Interviewer: How does a binder cover a patch of exposed aromatic and aliphatic side chains while also satisfying the charges around its rim? That is the problem on this target, a bacterial helix-turn-helix domain-containing protein.

The target sequence is: MVTYPSGVTDDDRVFKALADPTRRFLLDLLFERDGRTLTELEAEVEMTRFGVMKHLRVLEEAGLVVTRKAGREKLHHLNAVPIRLVHDRWIDKYTERRVSALADLKAELEARHEREHRPGEQGVDQGDPAGGVGRDHQH

The starting minibinder, of 66 residues, is: SNGLSKEELRAQLDVLIAKADFYQAVEMGLMSREEAEEEFESLLGESPEEMAEKSRKIFEKILAAQ

Structure prediction before any mutation:
């Protein structure tokens, strides 16, 4: 397994964090209005404060939630970075599969023509180079 | 955000949620890995409404199996 560069969240960690209805609901709350305290989030769910803290910890460990201090309060914020990075990486995989499928179709069509002559283009080794590009700002 | 509009960020989050649902369905034995990958790849070519509907159906199966 190729490890991500510093500051990139593991795809599996993000997906596991999203595989819980309570955590999805907490993210929905932050999407609607960012910058909420634990008390504000706790008020919206039927579970103990400790239970909400555990869910928030999973979201923080996945990088989906970050906290900031505002006076005496700790505010929870939705973090768009891992959402975008994991999404873009997934799109890159989809694009690569479609390119590979087109290459396979091309090779099949070229094999049909081999009955008439010998030389063909060799297949391309697709490899799995790391495709992630860290950019701080995209306009 | 990183140049994403709020609408774009919502859409990207929904794609990741859908993928999480397919992964969970595979873990629970509700779908084969191959079937889930094919279904999810087809989702990327569909409208946001169609994606949301398919994700909701899988999530409902997950809840029913618990």
């Amino acid at each position: 397994m190729v490890t991500y560069p510093s500051g990139v969240t593991d795809d599996d960690r993000v997906f596991k964090a999203l595989a819980d209805p309570t955590r999805r609901f907490l993210l929905d709350l932050l999407f609607e209005r960012d910058g909420r305290t634990l008390t504000e989030l706790e008020a919206e769910v039927e579970m103990t404060r400790f239970g909400v803290m555990k869910h928030l910890r999973v979201l923080e460990e996945a990088g989906l939630v970050v906290t900031r201090k505002a006076g005496r309060e700790k505010l929870h914020h939705l973090n768009a970075v891992p959402i975008r990075l994991v999404h873009d990486r997934w799109i890159d995989k989809y694009t690569e599969r479609r390119v590979s499928a087109l290459a396979d179709l091309k090779a099949e069509l070229e094999a049909r023509h081999e009955r008439e002559h010998r030389p063909g283009e060799q297949g391309v080794d697709q490899g799995d180079p790391a495709g992630g590009v860290g950019r701080d700002h995209q306009h | 955000s990183n140049g994403l509009s709020k609408e774009e960020l919502r859409a990207q989050l929904d794609v990741l949620i859908a993928k999480a649902d397919f992964y969970q369905a595979v873990e629970m034995g509700l779908m084969s890995r191959e079937e889930a990958e094919e279904e999810f790849e087809s989702l990327l070519g569909e409208s946001p409404e169609e994606m949301a509907e398919k994700s909701r159906k899988i999530f409902e199966k997950i809840l029913a199996a618990q």

Designer: Every structure and outcome here is a computed prediction, with nothing measured at the bench. The binder lays helix 1 across the target's F15, L18, I83 and H87, while its R10 and D21 form salt bridges with the target's D28 and R24. Helix 2 meets the target around W90 and Y94, and helix 3 touches near the target's P21.

Interviewer: Compare the candidate carrying the binder mutation Q12->L with the starting design, our reference. Which binds more tightly?

Designer: The reference does, in the prediction. Q12, in helix 1, rests against the target's H87. Leucine also reaches the target's I83, but the binder shifts and its L44 loses the target's I91. The extra hydrophobic contact seems to come at the expense of the overall fit.

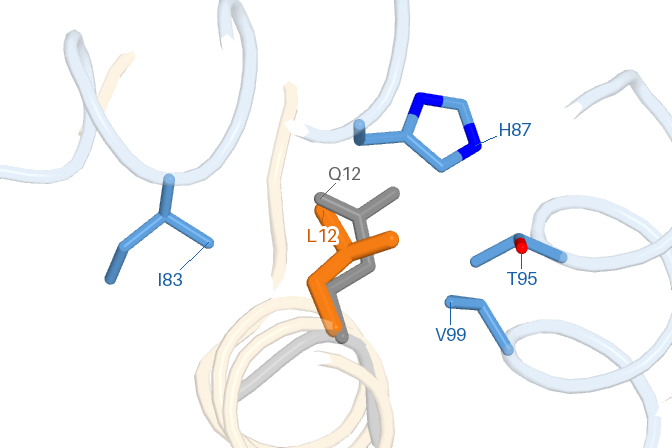
Q12->L, with the old binder laid onto the new pose, the old side chain gray, the new one orange and target residues I83, H87, T95 and V99 blue. These views use one predicted model apiece and draw its polar contacts as dashes; the description keeps to bonds found in a majority of the models.

Interviewer: Could E37->P, in helix 2, weaken the interaction?

Designer: Yes, it likely weakens it greatly. E37 only grazes the target's R97, yet with proline the binder has no reliable placement. Proline lacks the backbone NH that helical hydrogen bonding needs, so the probable cause is damage to helix 2.

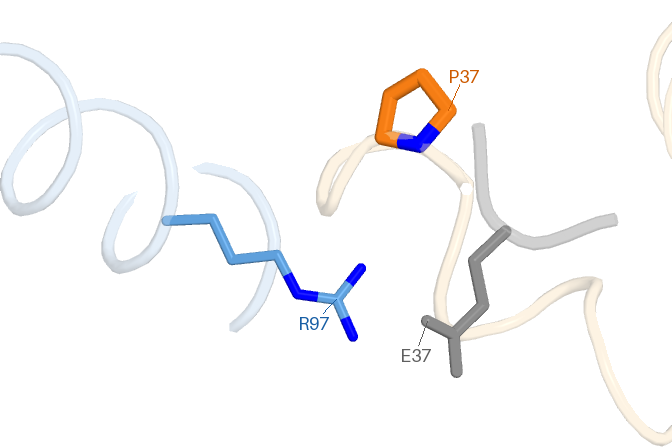
E37->P laid onto the earlier pose, near target R97.

Interviewer: Does E41->T, a turn further along, weaken it?

Designer: No, the modelled interaction is essentially unaffected. E41 lies against the target's Y94 and forms a salt bridge with its R97, whereas threonine only brushes both. That bridge looks dispensable, but with nothing gained, the reference stays.

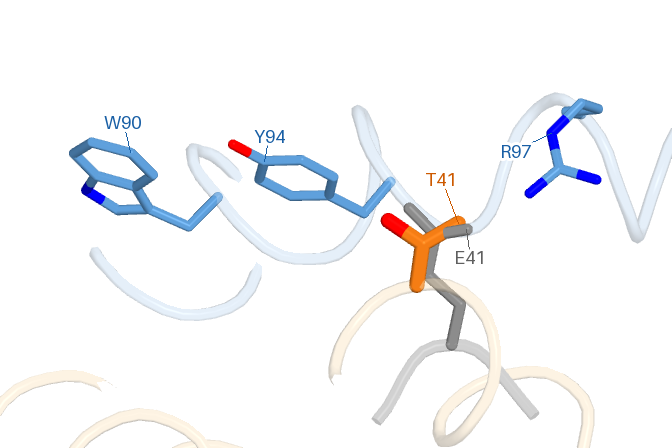
E41->T beside target W90, Y94 and R97.

Interviewer: Would ordering R10->Y give me a better binder?

Designer: No, expect a far worse one. From helix 1, R10 pairs with the target's D28 and leans on its F31. The tyrosine candidate finds no convincing pose, perhaps because a neutral ring cannot replace arginine's charge and flexible reach.

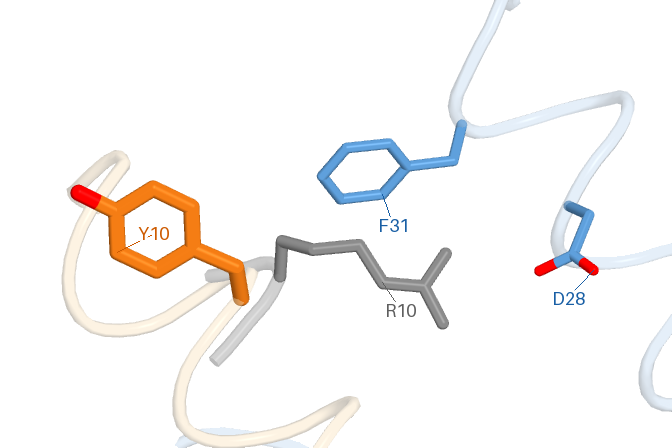
R10->Y laid onto the earlier pose, with target D28 and F31.

Interviewer: Does Q24->M, also in helix 1, sacrifice binding strength?

Designer: Yes, a great deal of predicted strength is lost. Q24 makes only glancing contact with the target's A19, yet methionine leaves the binder's position uncertain. The contacts don't explain so large an effect.

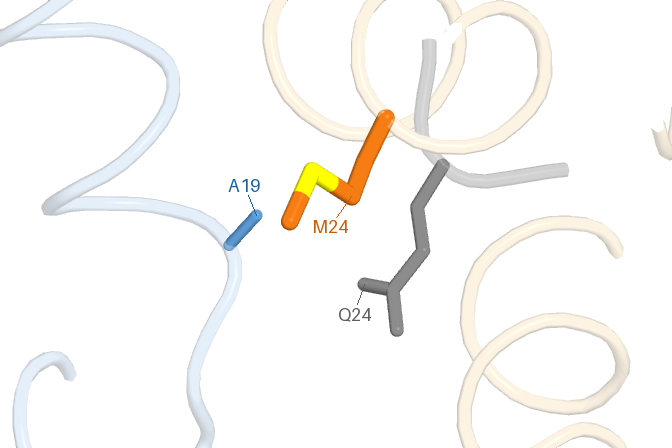
Q24->M next to target A19.

Interviewer: Is the interaction likely to be reinforced by R10->V together with D21->H?

Designer: No, it is likely to be badly undermined. These mutations remove the charges that pair helix 1 with the target's D28 and R24, and no dependable pose emerges. Valine is short and nonpolar, and histidine offers arginine no negative charge, but I can't divide the blame.

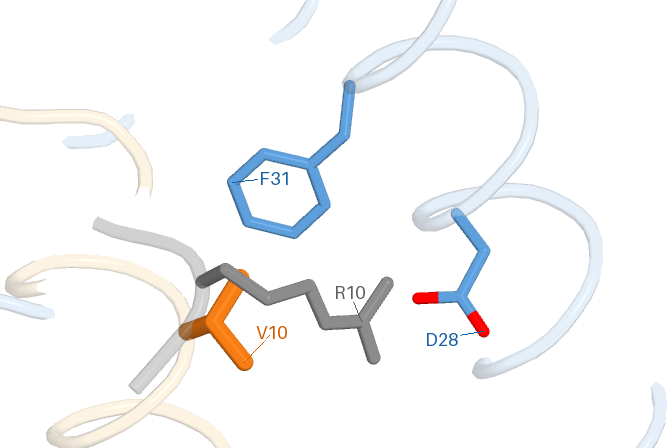
R10->V with target D28 and F31.

Interviewer: Which binds more tightly, the F40->I candidate or the reference?

Designer: The reference, by a wide computed margin. F40, in helix 2, sits against the target's W90, and with isoleucine the complex is no longer well defined. A shorter, branched side chain probably can't fill the space the ring occupies.

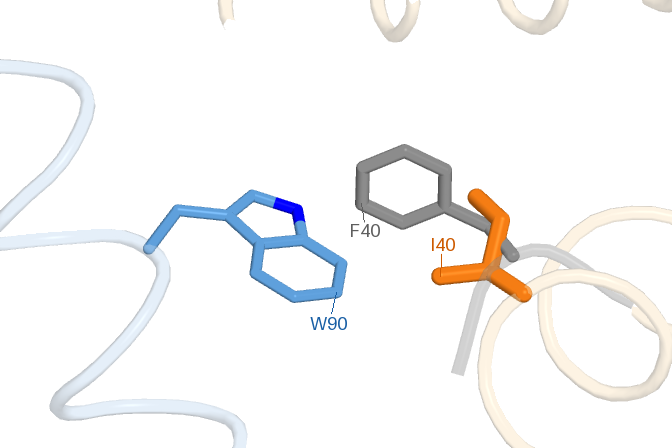
F40->I laid onto the earlier pose, beside target W90.

Interviewer: Could Q12->F with L16->F weaken the interaction?

Designer: Yes, it likely weakens it severely. In helix 1, Q12 touches the target's H87, and L16 nestles among the target's F15, I83, V86 and H87. With both rings, the binder can't be placed with confidence. Crowding is plausible, though neither mutation is isolated.

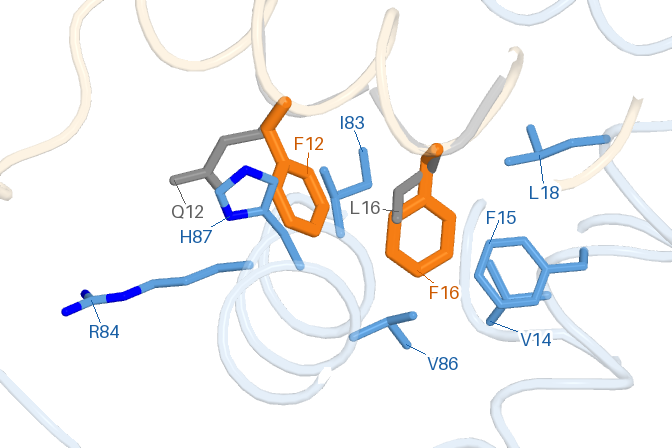
Q12->F and L16->F laid onto the earlier pose, among target residues including F15, I83, V86 and H87.

Interviewer: Does L16->V weaken it?

Designer: No, the predicted interaction tightens, and this candidate becomes the reference. Valine keeps the target's I83, V86 and H87 but lets go of F15. Elsewhere, the binder's Y23 gains a hydrogen bond to target D12 and its L63 meets target P21, while its I17 leaves target R24. A smaller side chain may let helix 1 settle more comfortably.

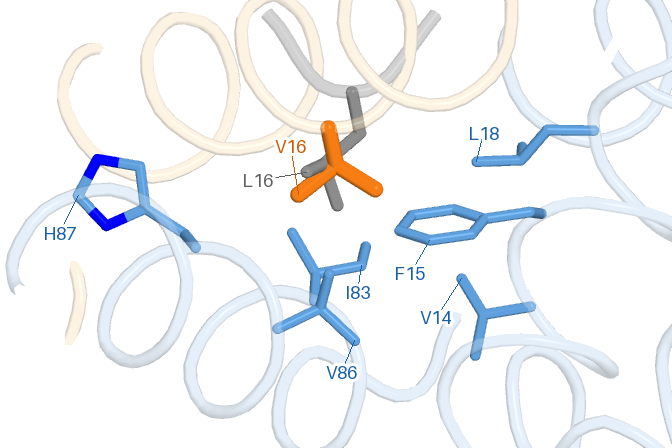
L16->V among target V14, F15, L18, I83, V86 and H87.

Interviewer: Would ordering D21->N on that background give me a better binder?

Designer: No, the prediction is a far worse binder. D21 forms the salt bridge with the target's R24, and the asparagine candidate has no trustworthy pose. Asparagine is nearly the same size but neutral, which suggests that the charge itself matters.

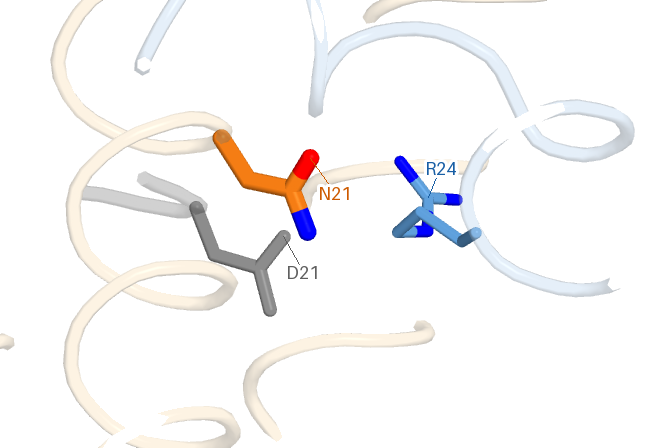
D21->N beside target R24.

Interviewer: Does combining Q12->H and K19->M, both in helix 1, sacrifice strength?

Designer: No, computed strength improves, and both mutations are carried forward. Histidine keeps glutamine's contact with the target's H87 and adds a hydrogen bond to it. K19 lies against the target's F15 and W90; methionine keeps those and adds H87 and I91. An uncharged, flexible chain should suit that largely nonpolar surface, though this candidate can't separate the two mutations. The gain comes despite the binder's E27 approaching the similarly charged target D12.

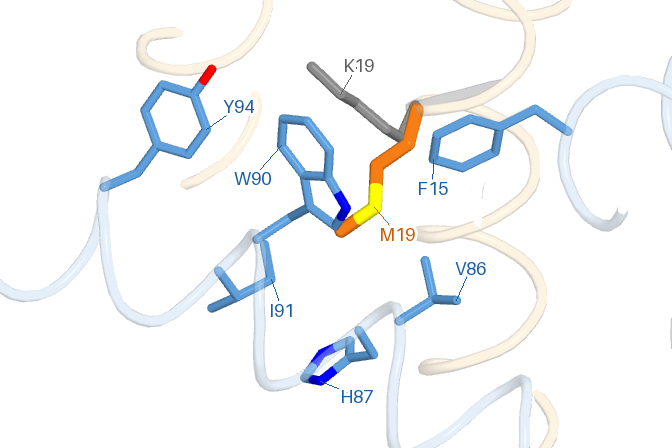
K19->M among target residues including F15, H87, W90 and I91.

Interviewer: Is I62->A, in helix 3, likely to reinforce the interaction?

Designer: Yes, it is likely reinforced, and the mutation joins the reference. Neither side chain has a steady contact with the target, so the effect is presumably indirect. The binder's Y23, Q24 and L44 gain packing against the target's D12, A19 and R98, respectively, and its E27 is no longer close to target D12. Meanwhile, binder V16 loses target I83 and binder F59 loses target P21. The helices may be settling differently.

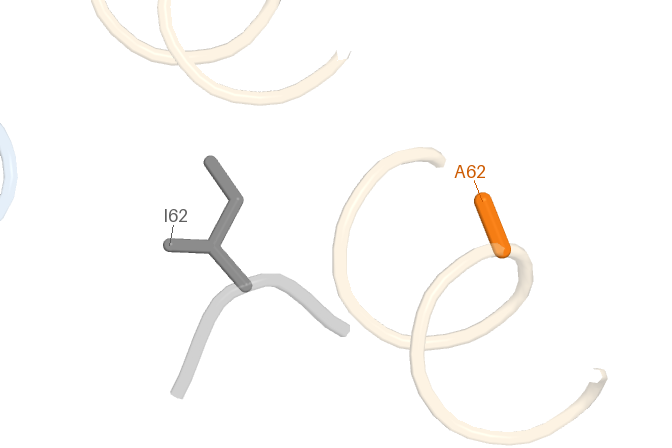
I62->A, with the old binder laid onto the new pose and no target residue close enough to draw.

Interviewer: Set V15->I against this reference. Which holds the target more tightly?

Designer: Neither; they look equivalent in the model. Both side chains reach from helix 1 to the target's H87 and I91, so the extra carbon finds no new partner. Valine stays.

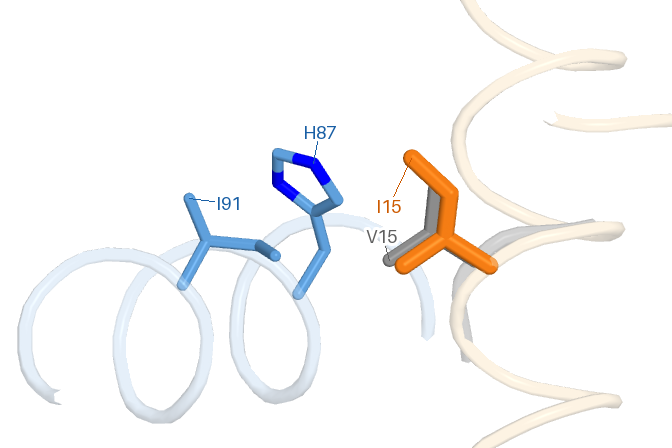
V15->I with target H87 and I91.

Interviewer: Could going back with H12->Q weaken the interaction?

Designer: That is unlikely; it should stay similar. Glutamine still touches the target's H87, though it loses histidine's hydrogen bond there and its contact with target R84. This points to K19->M as the likelier source of the earlier paired gain. The reference keeps H12.

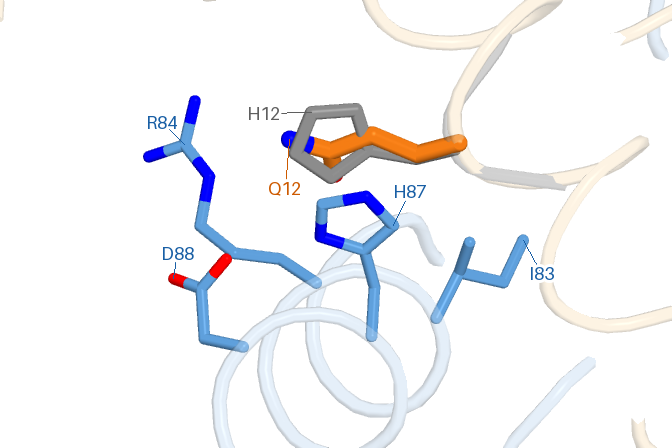
H12->Q near target I83, R84, H87 and D88.

Interviewer: Does H12->R with L44->P weaken it?

Designer: Yes, the predicted interaction is much weaker. Arginine retains only the packing against target H87. In helix 2, L44 rests on the target's Y94 and R98, whereas proline scarcely reaches R98. The binder also loses Y23's hydrogen bond to target D12 and F40's contact with target I91. I suspect proline distorts the helix, but arginine may contribute.

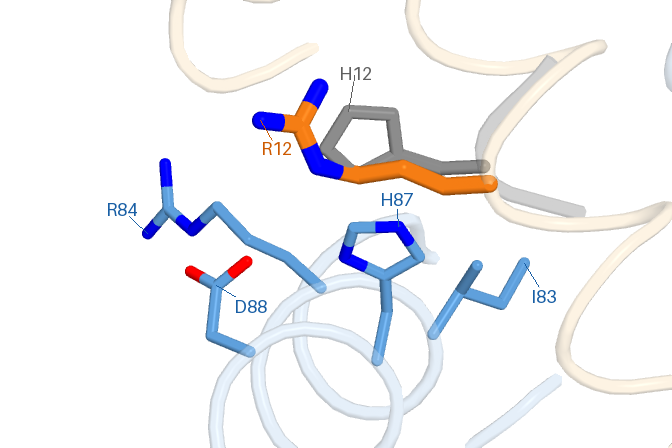
H12->R near target I83, R84, H87 and D88.

Interviewer: Would ordering L4->Y improve on what I have now?

Designer: No, expect an equivalent binder. L4, in the loop before helix 1, touches the target's R84, and tyrosine extends to A80 as well. Binder E41 gains target R97, but binder H12 loses its hydrogen bond to target H87 and binder L44 leaves target R98. These changes may cancel out, and leucine stays.

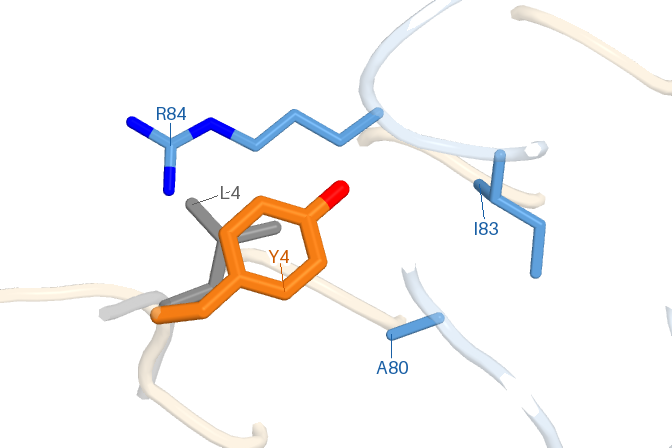
L4->Y with target A80, I83 and R84.

Interviewer: Does L44->Y sacrifice binding strength?

Designer: Yes, modelled strength falls sharply. Leucine fits against the target's Y94 and R98, while tyrosine leaves the binder without a clear pose. Its longer, rigid ring and polar tip may be hard to accommodate there.

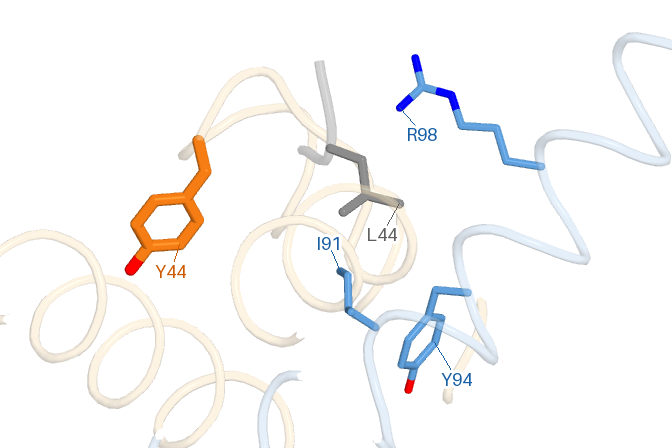
L44->Y laid onto the earlier pose, with target I91, Y94 and R98.

Interviewer: Is G45->Y, in the loop just after helix 2, likely to reinforce the interaction?

Designer: No, it likely leaves it as is. Glycine skims the target's R98, and tyrosine finds no lasting partner, so the ring may simply face solvent. Binder F40 loses target I91 at no apparent cost. The reference is unchanged.

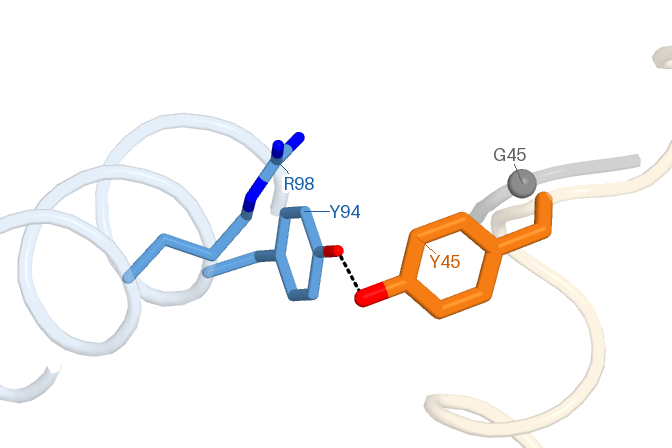
G45->Y near target Y94 and R98.

Interviewer: Compare a candidate carrying F40->Y and E41->D, both in helix 2, with the reference. Which binds more tightly?

Designer: The reference is predicted to. F40 now contacts the target's I91 and Y94, and tyrosine keeps only Y94. Aspartate trades E41's packing against target Y94 for a salt bridge with target R97, and binder L44 loses target R98. The bridge apparently doesn't repay the lost packing, though neither mutation can be singled out.

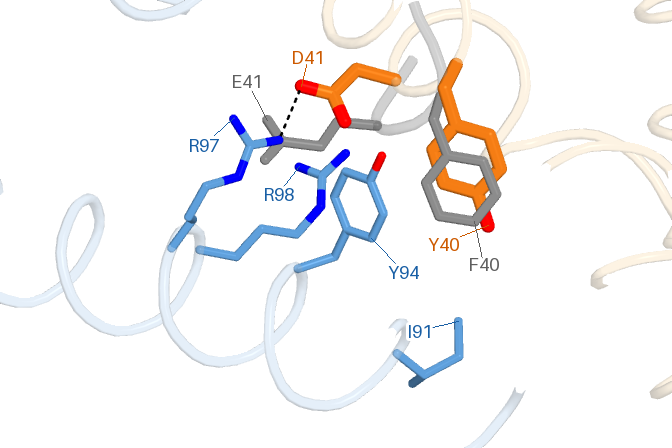
F40->Y and E41->D with target I91, Y94, R97 and R98.

Interviewer: Which design comes out best overall?

Designer: The one carrying Q12->H, L16->V, K19->M and I62->A. It is predicted to bind far better than the starting design, with a confidently modelled interface.

Its sequence is: SNGLSKEELRAHLDVVIAMADFYQAVEMGLMSREEAEEEFESLLGESPEEMAEKSRKIFEKALAAQ

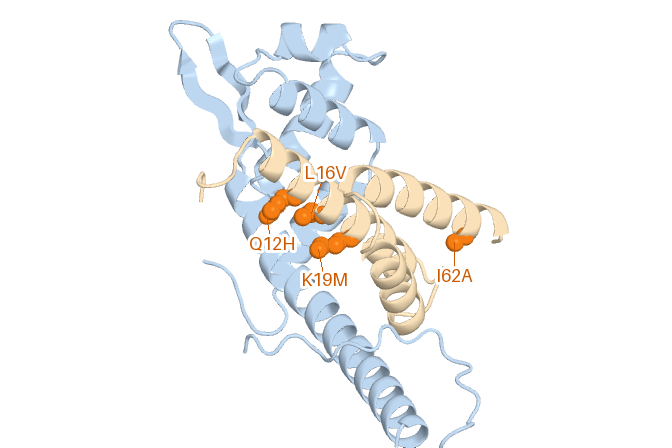
The whole final complex, with the target pale blue, the binder pale orange and the side chains that differ from the start as orange spheres.

Interviewer: So what does this target want from a binder?

Designer: The predictions favor a helix with a nonpolar face and charged anchors: R10 for the target's D28, and D21 for its R24. Along that face, the binder's L9, L13, V15, V16, I17, M19 and A20 cover the target's surface from F15 and L18 to I83, H87, W90 and I91. Position 16 does better with valine than leucine, and position 19 appears to prefer methionine to lysine. Position 12 accepts histidine or glutamine, but fares worse with leucine. The binder's Y23 offers a hydrogen bond to target D12, and its Q24 is best kept beside target A19.

On helix 2, they favor phenylalanine at 40 and leucine at 44, against the target's I91, Y94 and R98, while a salt bridge to target R97 looks optional. Binder positions 4, 15, 41 and 45 each tolerate a substitution, and alanine at 62 suggests that residues away from the interface deserve attention too. The predictions argue against removing either charged anchor, putting proline in helix 2, placing tyrosine at 44, or adding rings at 12 and 16 together.